# Side-chain swaps in a minibinder against RuvC

The target is the crossover junction endodeoxyribonuclease RuvC.

Target sequence: MKIIGFDPGTIKMGYGVIEVQQSAIQLIDFGVLKAKPNLDLSKRLYLIYQQLINILNIHNPAELAVEHPFVDKNVKSAIAIGQAQSLVFLGSGEKDIPCKSYSPREVKINITGYGNSSKIQVENSVKMQLQVKDGLSFDSADAIAVALTHAQQIKINKIIG

Starting minibinder sequence: SPGLSPAQQAEGERQARAALARFRRLLARAGASEEKADQLVEVFGDSFRGGLHGRKSREEIRGMVPDVNAAMDEVVRFVQ

Backbone model:
């Protein structure tokens, strides 16, 4: 089962692709979808969406996962994240691929066991768990962490019935 | 793990074992089969192992157990 996780943003959107087979998890691909920051919001969203759809076509995932905004410290950032998150749900609707959102706290607890973990701690845990040595940005690491969180939820749901 | 001292790793593993033992007891009381309990304990055991990666302070390790216990308690409620 292939899952793509997304770390949403209107300038940079991280993605991570994992393959899940019973208890084994393999990192397939990761990267960052980008738009120039000097472009208008509508153009940035359009360009990120085109890249997002291309990733969906390349990998043909069974499910999508996206981090949702958390309104705690910066409302403008949360709004921007929500705007970018909508692109993932739009791709979900266009390709008919299920998508679920996860809070930053849920992702951090799953990956590091601690809901107030730093981005460095999340990155280190992802690298160690999937044996990735280099080339991983914070955005990609966060996106892979979202995919891993969804993989765990799927496993729990199967066990509970 | 290269990220933890031997003492930090030993403490984290001890706390993880205690939390997983508690979880198994709660699952049994909630009516989970032995097979389901084994599978759920394995899932959260993997989360504890992932969480011990990197260098953590005693405070961060201490905060890990309550957060993972809260997640495990949510699963126990779904089983009930």
């Amino acid at each position: 089962m292939k899952i793509i996780g997304f770390d949403p943003g209107t300038i940079k959107m991280g993605y991570g692709v994992i393959e899940v087979q019973q208890s084994a998890i393999q990192l397939i691909d990761f990267g960052v979808l980008k738009a120039k920051p000097n472009l208008d919001l509508s153009k940035r969203l359009y360009l990120i969406y085109q890249q997002l759809i291309n990733i969906l076509n390349i990998h043909n995932p069974a499910e999508l996962a996206v981090e949702h905004p958390f309104v705690d410290k910066n409302v403008k950032s949360a709004i921007a994240i929500g705007q970018a998150q909508s692109l993932v749900f739009l791709g979900s609707g266009e390709k008919d691929i299920p998508c679920k959102s996860y809070s930053p706290r849920e992702v951090k607890i799953n990956i590091t066991g601690y809901g107030n973990s730093s981005k460095i701690q999340v990155e280190n845990s992802v690298k160690m768990q999937l044996q990735v040595k280099d080339g991983l940005s914070f955005d990609s690491a966060d996106a892979i962490a979202v995919a891993l969180t969804h993989a765990q939820q799927i496993k729990i749901n199967k066990i509970i019935g | 793990s290269p990220g933890l001292s031997p003492a930090q790793q030993a403490e984290g593993e001890r706390q993880a074992r205690a939390a997983l033992a508690r979880f198994r007891r709660l699952l049994a009381r909630a009516g989970a089969s032995e097979e389901k309990a084994d599978q759920l304990v394995e899932v959260f055991g993997d989360s504890f192992r992932g969480g011990l990666h990197g260098r953590k302070s005693r405070e961060e390790i201490r905060g890990m157990v309550p957060d993972v216990n809260a997640a495990m308690d949510e699963v126990v409620r779904f089983v009930q």

All structures are computed rather than measured, so every effect on binding is a prediction.

Step 1. F44Y+E60Y ranks worse than the starting design, which remains the incumbent. In the starting binder, Phe44 on helix 2 rests against target Ile156, while Glu60 on helix 3 contacts target Tyr114 and hydrogen-bonds to target Gln121. The variant cannot be placed reliably on RuvC, so its contacts cannot show which tyrosine is responsible.

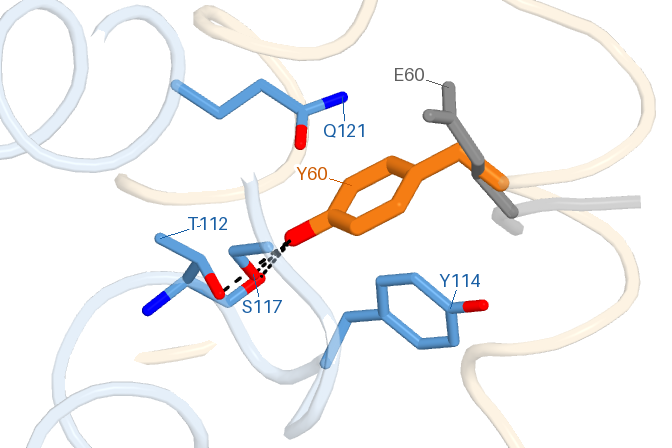
Binder swap E60Y near target Thr112, Tyr114, Ser117 and Gln121, with the old side chain gray, the new one orange and target residues blue. Dashes in these pictures mark polar contacts in a single prediction; some don't hold up in repeat predictions, and the text doesn't count them.

Step 2. K36M+E60T is predicted to be severely damaging and is discarded. Binder Lys36, on helix 2, lies against target Ile159 and hydrogen-bonds to the backbone of target Ile160. Methionine's side chain cannot donate such a bond, and threonine has less reach than glutamate. Either could matter, but the variant's position on the target is uncertain.

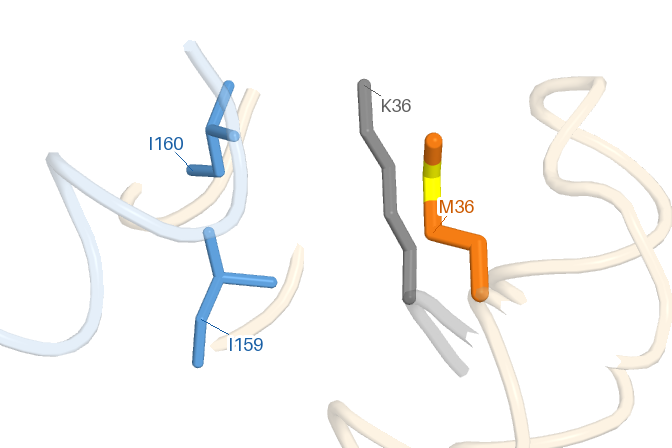
K36M beside target Ile159 and Ile160, with the variant laid onto the earlier design's pose.

Step 3. H53R is predicted to be tolerated, with no gain to justify keeping it. Histidine and arginine at this helix 2 position both only graze target Met128, so the added length and charge appear to find no partner.

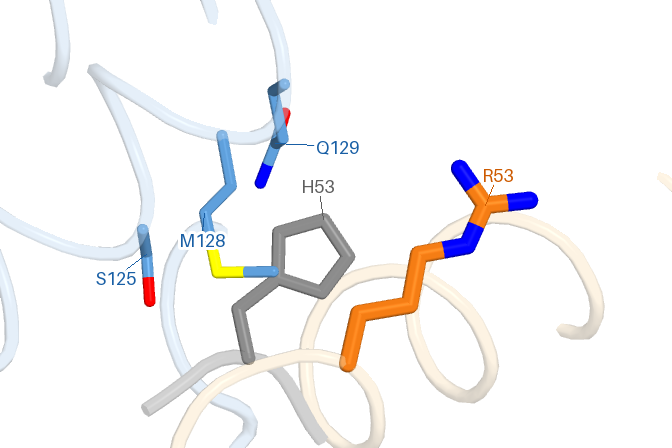
H53R with target Ser125, Met128 and Gln129.

Step 4. K56T leaves predicted affinity about the same, and the incumbent stays. In the binder loop between helices 2 and 3, lysine brushes target Thr112 and Gln121, and threonine only the latter. Neighboring binder Arg55 gains a hydrogen bond to the target's Thr112 backbone and contact with its Tyr114, without net benefit.

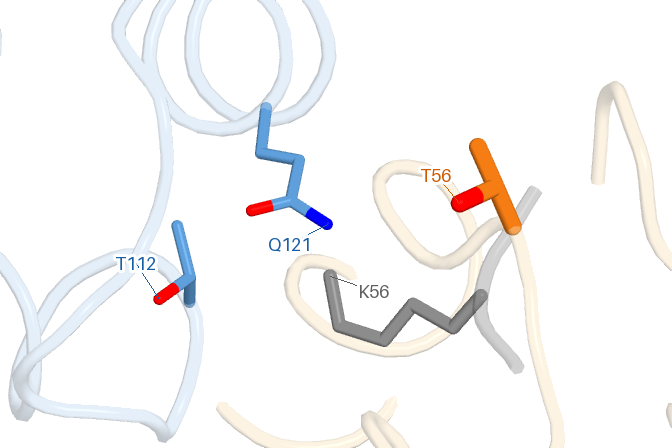
K56T near target Thr112 and Gln121.

Step 5. F78R brings a large predicted gain and becomes the incumbent. On binder helix 3, Phe78 hardly reaches target Ile160, whereas Arg78 lies against it and hydrogen-bonds to target Asn157. Binder Val79 now meets the same isoleucine. Arginine probably suits this mixed surface because it pairs a nonpolar stem with a polar tip.

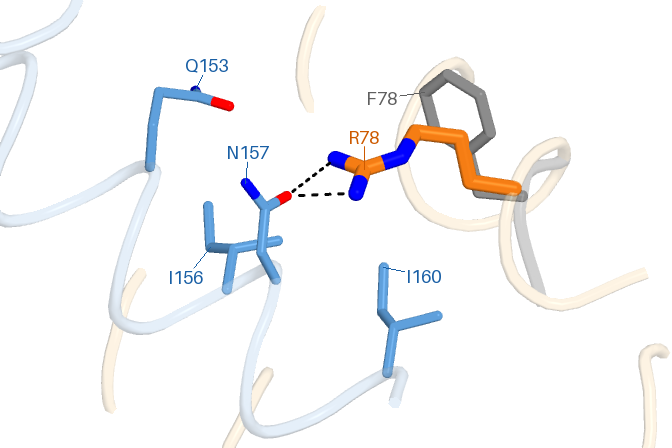
F78R among target Gln153, Ile156, Asn157 and Ile160.

Step 6. With D67M, predicted affinity decreases, and the swap is dropped. Asp67, on binder helix 3, forms a salt bridge with the target's Arg105, touches its Ile109 and hydrogen-bonds to its Gly115 backbone. Methionine touches these residues but makes neither polar bond, suggesting that nonpolar contact is a poor substitute here. Binder Lys56 also loses a hydrogen bond to the target's Thr112 backbone.

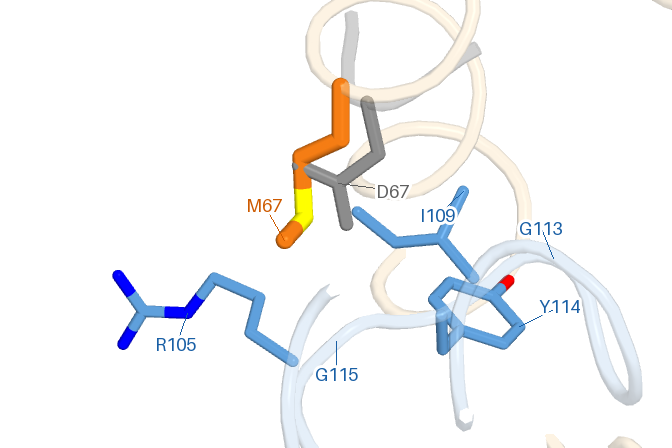
D67M with target Arg105, Ile109 and Gly115.

Step 7. G50N+G54V ranks better, and both swaps are carried forward. In the incumbent, these helix 2 glycines make little steady contact. Binder Asn50 now hydrogen-bonds to target Gln129, binder Val54 sits against target Gln121 and Ser125, and the backbone of binder Arg55 bonds to target Gln121. The side chains seem to fill unused space, though their contributions cannot be separated.

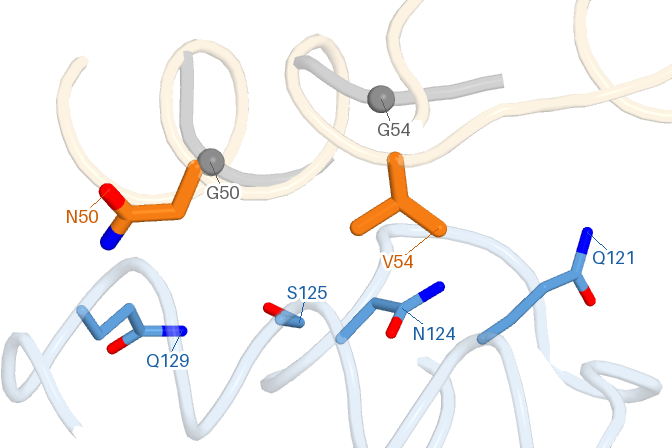
G50N+G54V beside target Gln121, Asn124, Ser125 and Gln129.

Step 8. K36Y+N50V gives a predicted loss, so the incumbent stands. Binder Tyr36 still touches target Ile159 but lacks lysine's bond to the target's Ile160 backbone. Binder Val50 contacts target Ser125, Met128 and Gln129 but cannot reproduce asparagine's hydrogen bond. Either missing bond could explain the loss, as could rearranged contacts around the binder loop.

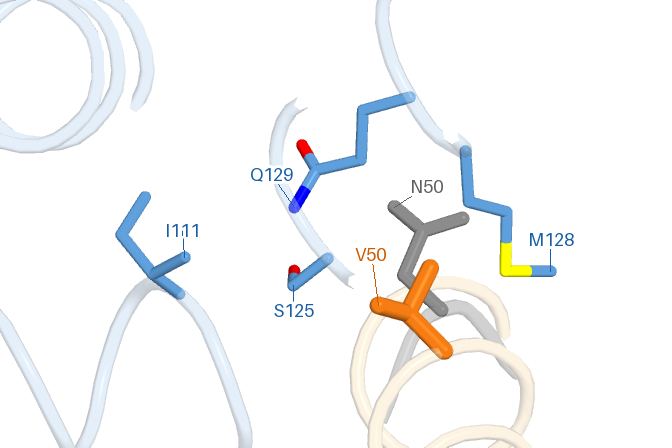
N50V near target Ile111, Ser125, Met128 and Gln129.

Step 9. K56F+D67A is predicted to be damaging and is set aside. Binder Phe56 trades lysine's bond to the target backbone for contact with target Thr112, Tyr114 and Gln121. Binder Ala67 reaches only target Ile109. Losing aspartate's polar bonds is a plausible cause, given step 6, although neither swap is isolated.

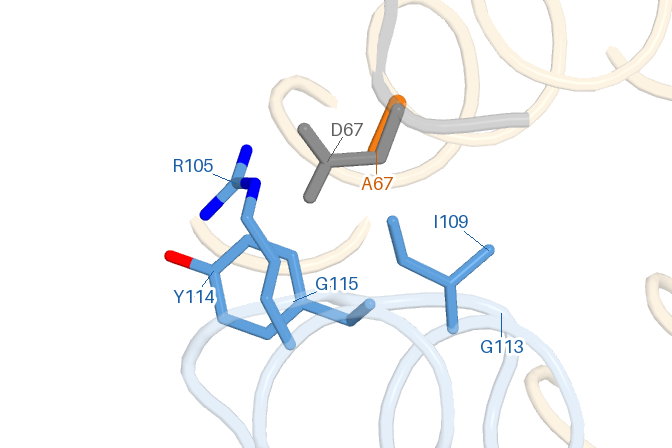
D67A with target Arg105, Ile109 and Gly115.

Step 10. G51Q+D67H ranks about level with the incumbent and is not adopted. On binder helix 2, Gln51 replaces a scarcely engaged glycine and hydrogen-bonds to the backbone of target Ile109 and Asn110. Binder His67 gives up the salt bridge and backbone bond but hydrogen-bonds to target Arg105. Histidine may be an adequate substitute, or glutamine may offset its cost.

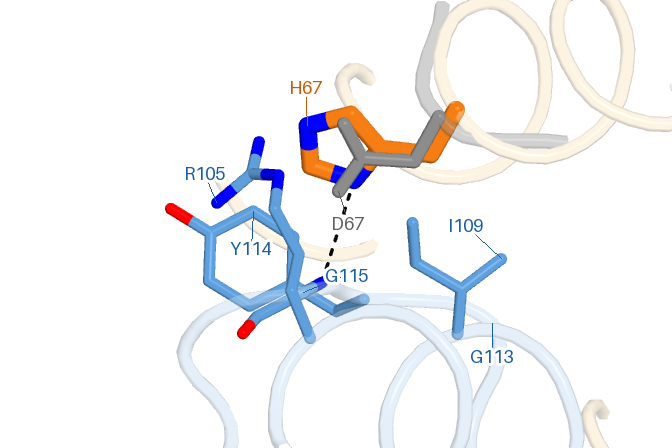
D67H beside target Arg105, Ile109 and Tyr114.

Step 11. E60Y+R78Q ranks worse and is rejected. Binder Tyr60 keeps contact with target Tyr114 but bonds to the target's Thr112 backbone instead of its Gln121, and the binder loop loses hydrogen bonds. Binder Gln78, shorter than arginine, only skims target Gln153, Asn157 and Ile160. Giving up the arginine contacts from step 5 probably contributes.

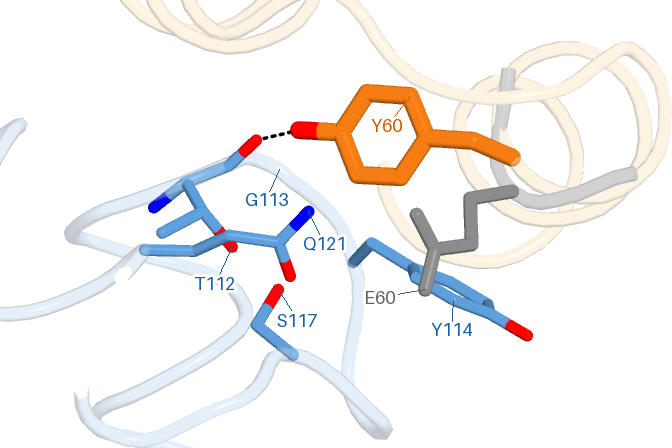
E60Y among target Thr112, Tyr114 and Gln121.

Step 12. V54A+D67R sharply decreases predicted affinity, leaving the incumbent in place. Binder Arg67 puts a positive charge beside target Arg105, likely turning attraction into repulsion. The smaller binder Ala54 retains contact with target Ser125 but not target Gln121, and may share in the loss.

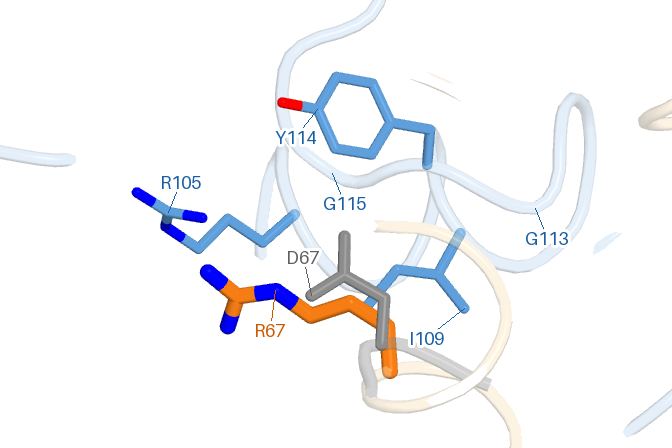
D67R near target Arg105, Ile109 and Gly115.

Step 13. K56L is predicted to be tolerated but does not displace the incumbent. Leucine exchanges lysine's bond to the target's Thr112 backbone for contact with target Tyr114, while other contacts come and go. Together with step 4, this suggests a permissive loop position.

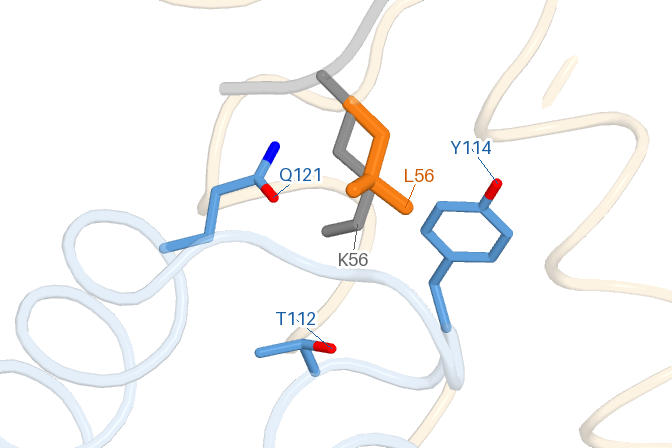
K56L with target Thr112, Tyr114 and Gln121.

Step 14. S47G+E60T produces a predicted loss and is not retained. Glycine removes the hydrogen bond between Ser47, on binder helix 2, and target Gln152, and may also loosen the helix. Binder Thr60 still meets target Tyr114, but neither it nor the binder's Arg55 backbone bonds to target Gln121. Either swap could be responsible.

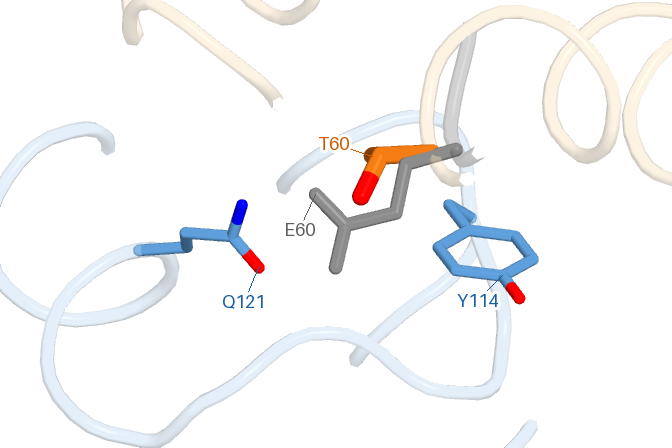
E60T beside target Tyr114 and Gln121.

Step 15. R55L is predicted to be advantageous and joins the incumbent. This binder loop residue loses its backbone bond to target Gln121, and the leucine settles against target Tyr114. Binder Val54 shifts from target Gln121 to target Thr112 and Asn124, while binder Lys56 loses its hydrogen bond. Nonpolar contact with the aromatic ring, together with the repositioned valine, may outweigh the lost bonds.

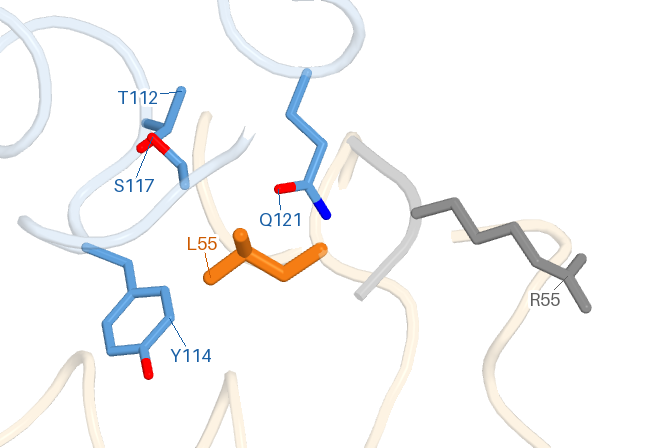
R55L near target Thr112, Tyr114, Ser117 and Gln121.

Step 16. With S47I+P66R, predicted affinity increases, and both swaps are kept. Binder Ile47 lacks serine's bond to target Gln152 and makes only glancing contacts. On binder helix 3, Arg66 replaces a proline with no steady contact and approaches the like-charged target Arg105. Elsewhere, binder Val54 gains a backbone bond to target Gln121, and binder Val75 moves from target Ile156 to target Ile160. The swapped residues' own contacts do not explain the gain.

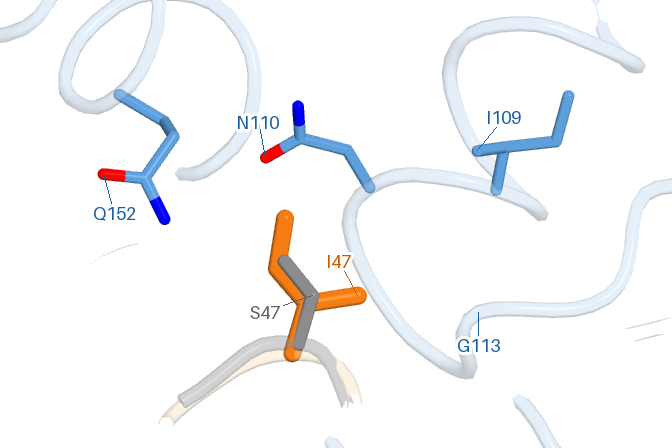
S47I with target Ile109, Asn110, Gly113 and Gln152.

The best design overall carries S47I+G50N+G54V+R55L+P66R+F78R. It ranks far better than the start, and its interface is modeled with confidence.

Final sequence: SPGLSPAQQAEGERQARAALARFRRLLARAGASEEKADQLVEVFGDIFRNGLHVLKSREEIRGMVRDVNAAMDEVVRRVQ

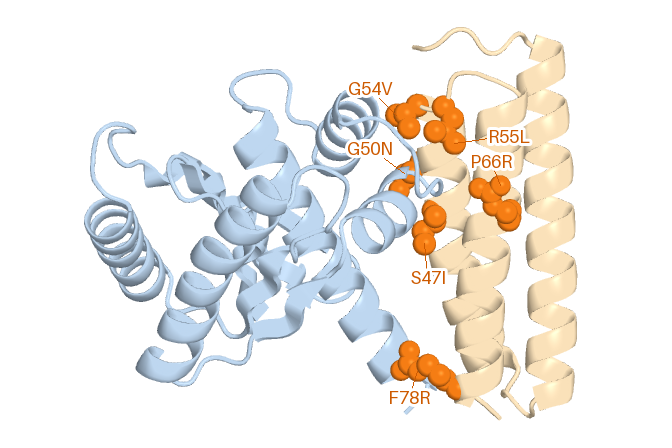
The whole final complex, with the target pale blue, the binder pale orange and side chains that differ from the start as orange spheres.

The predictions favor a binder that covers the target's helical patch of Ile156, Ile159 and Ile160 with nonpolar side chains, here Leu40, Val43, Phe44, Val75 and Val79. Long hydrogen-bond donors complete this patch: binder Lys36 reaches the target backbone, and binder Arg78, the most advantageous single swap, reaches target Asn157.

Along the target helix from Gln121 to Gln129, the binder pair of polar Asn50 and branched Val54 is favored over glycines. At the target loop around Tyr114, the predictions prefer leucine at binder position 55, and aspartate at binder position 67, where it also pairs with target Arg105. Binder Glu60 appears worth keeping, since every variant replacing it ranks worse, although each carries a second swap. Binder Ile47 and Arg66 are supported only as a pair, while positions 53 and 56 tolerate the single swaps tried.

The predictions argue against nonpolar residues or arginine at binder position 67, and for caution in removing the hydrogen-bonding side chains at positions 36, 50, 60 and 78.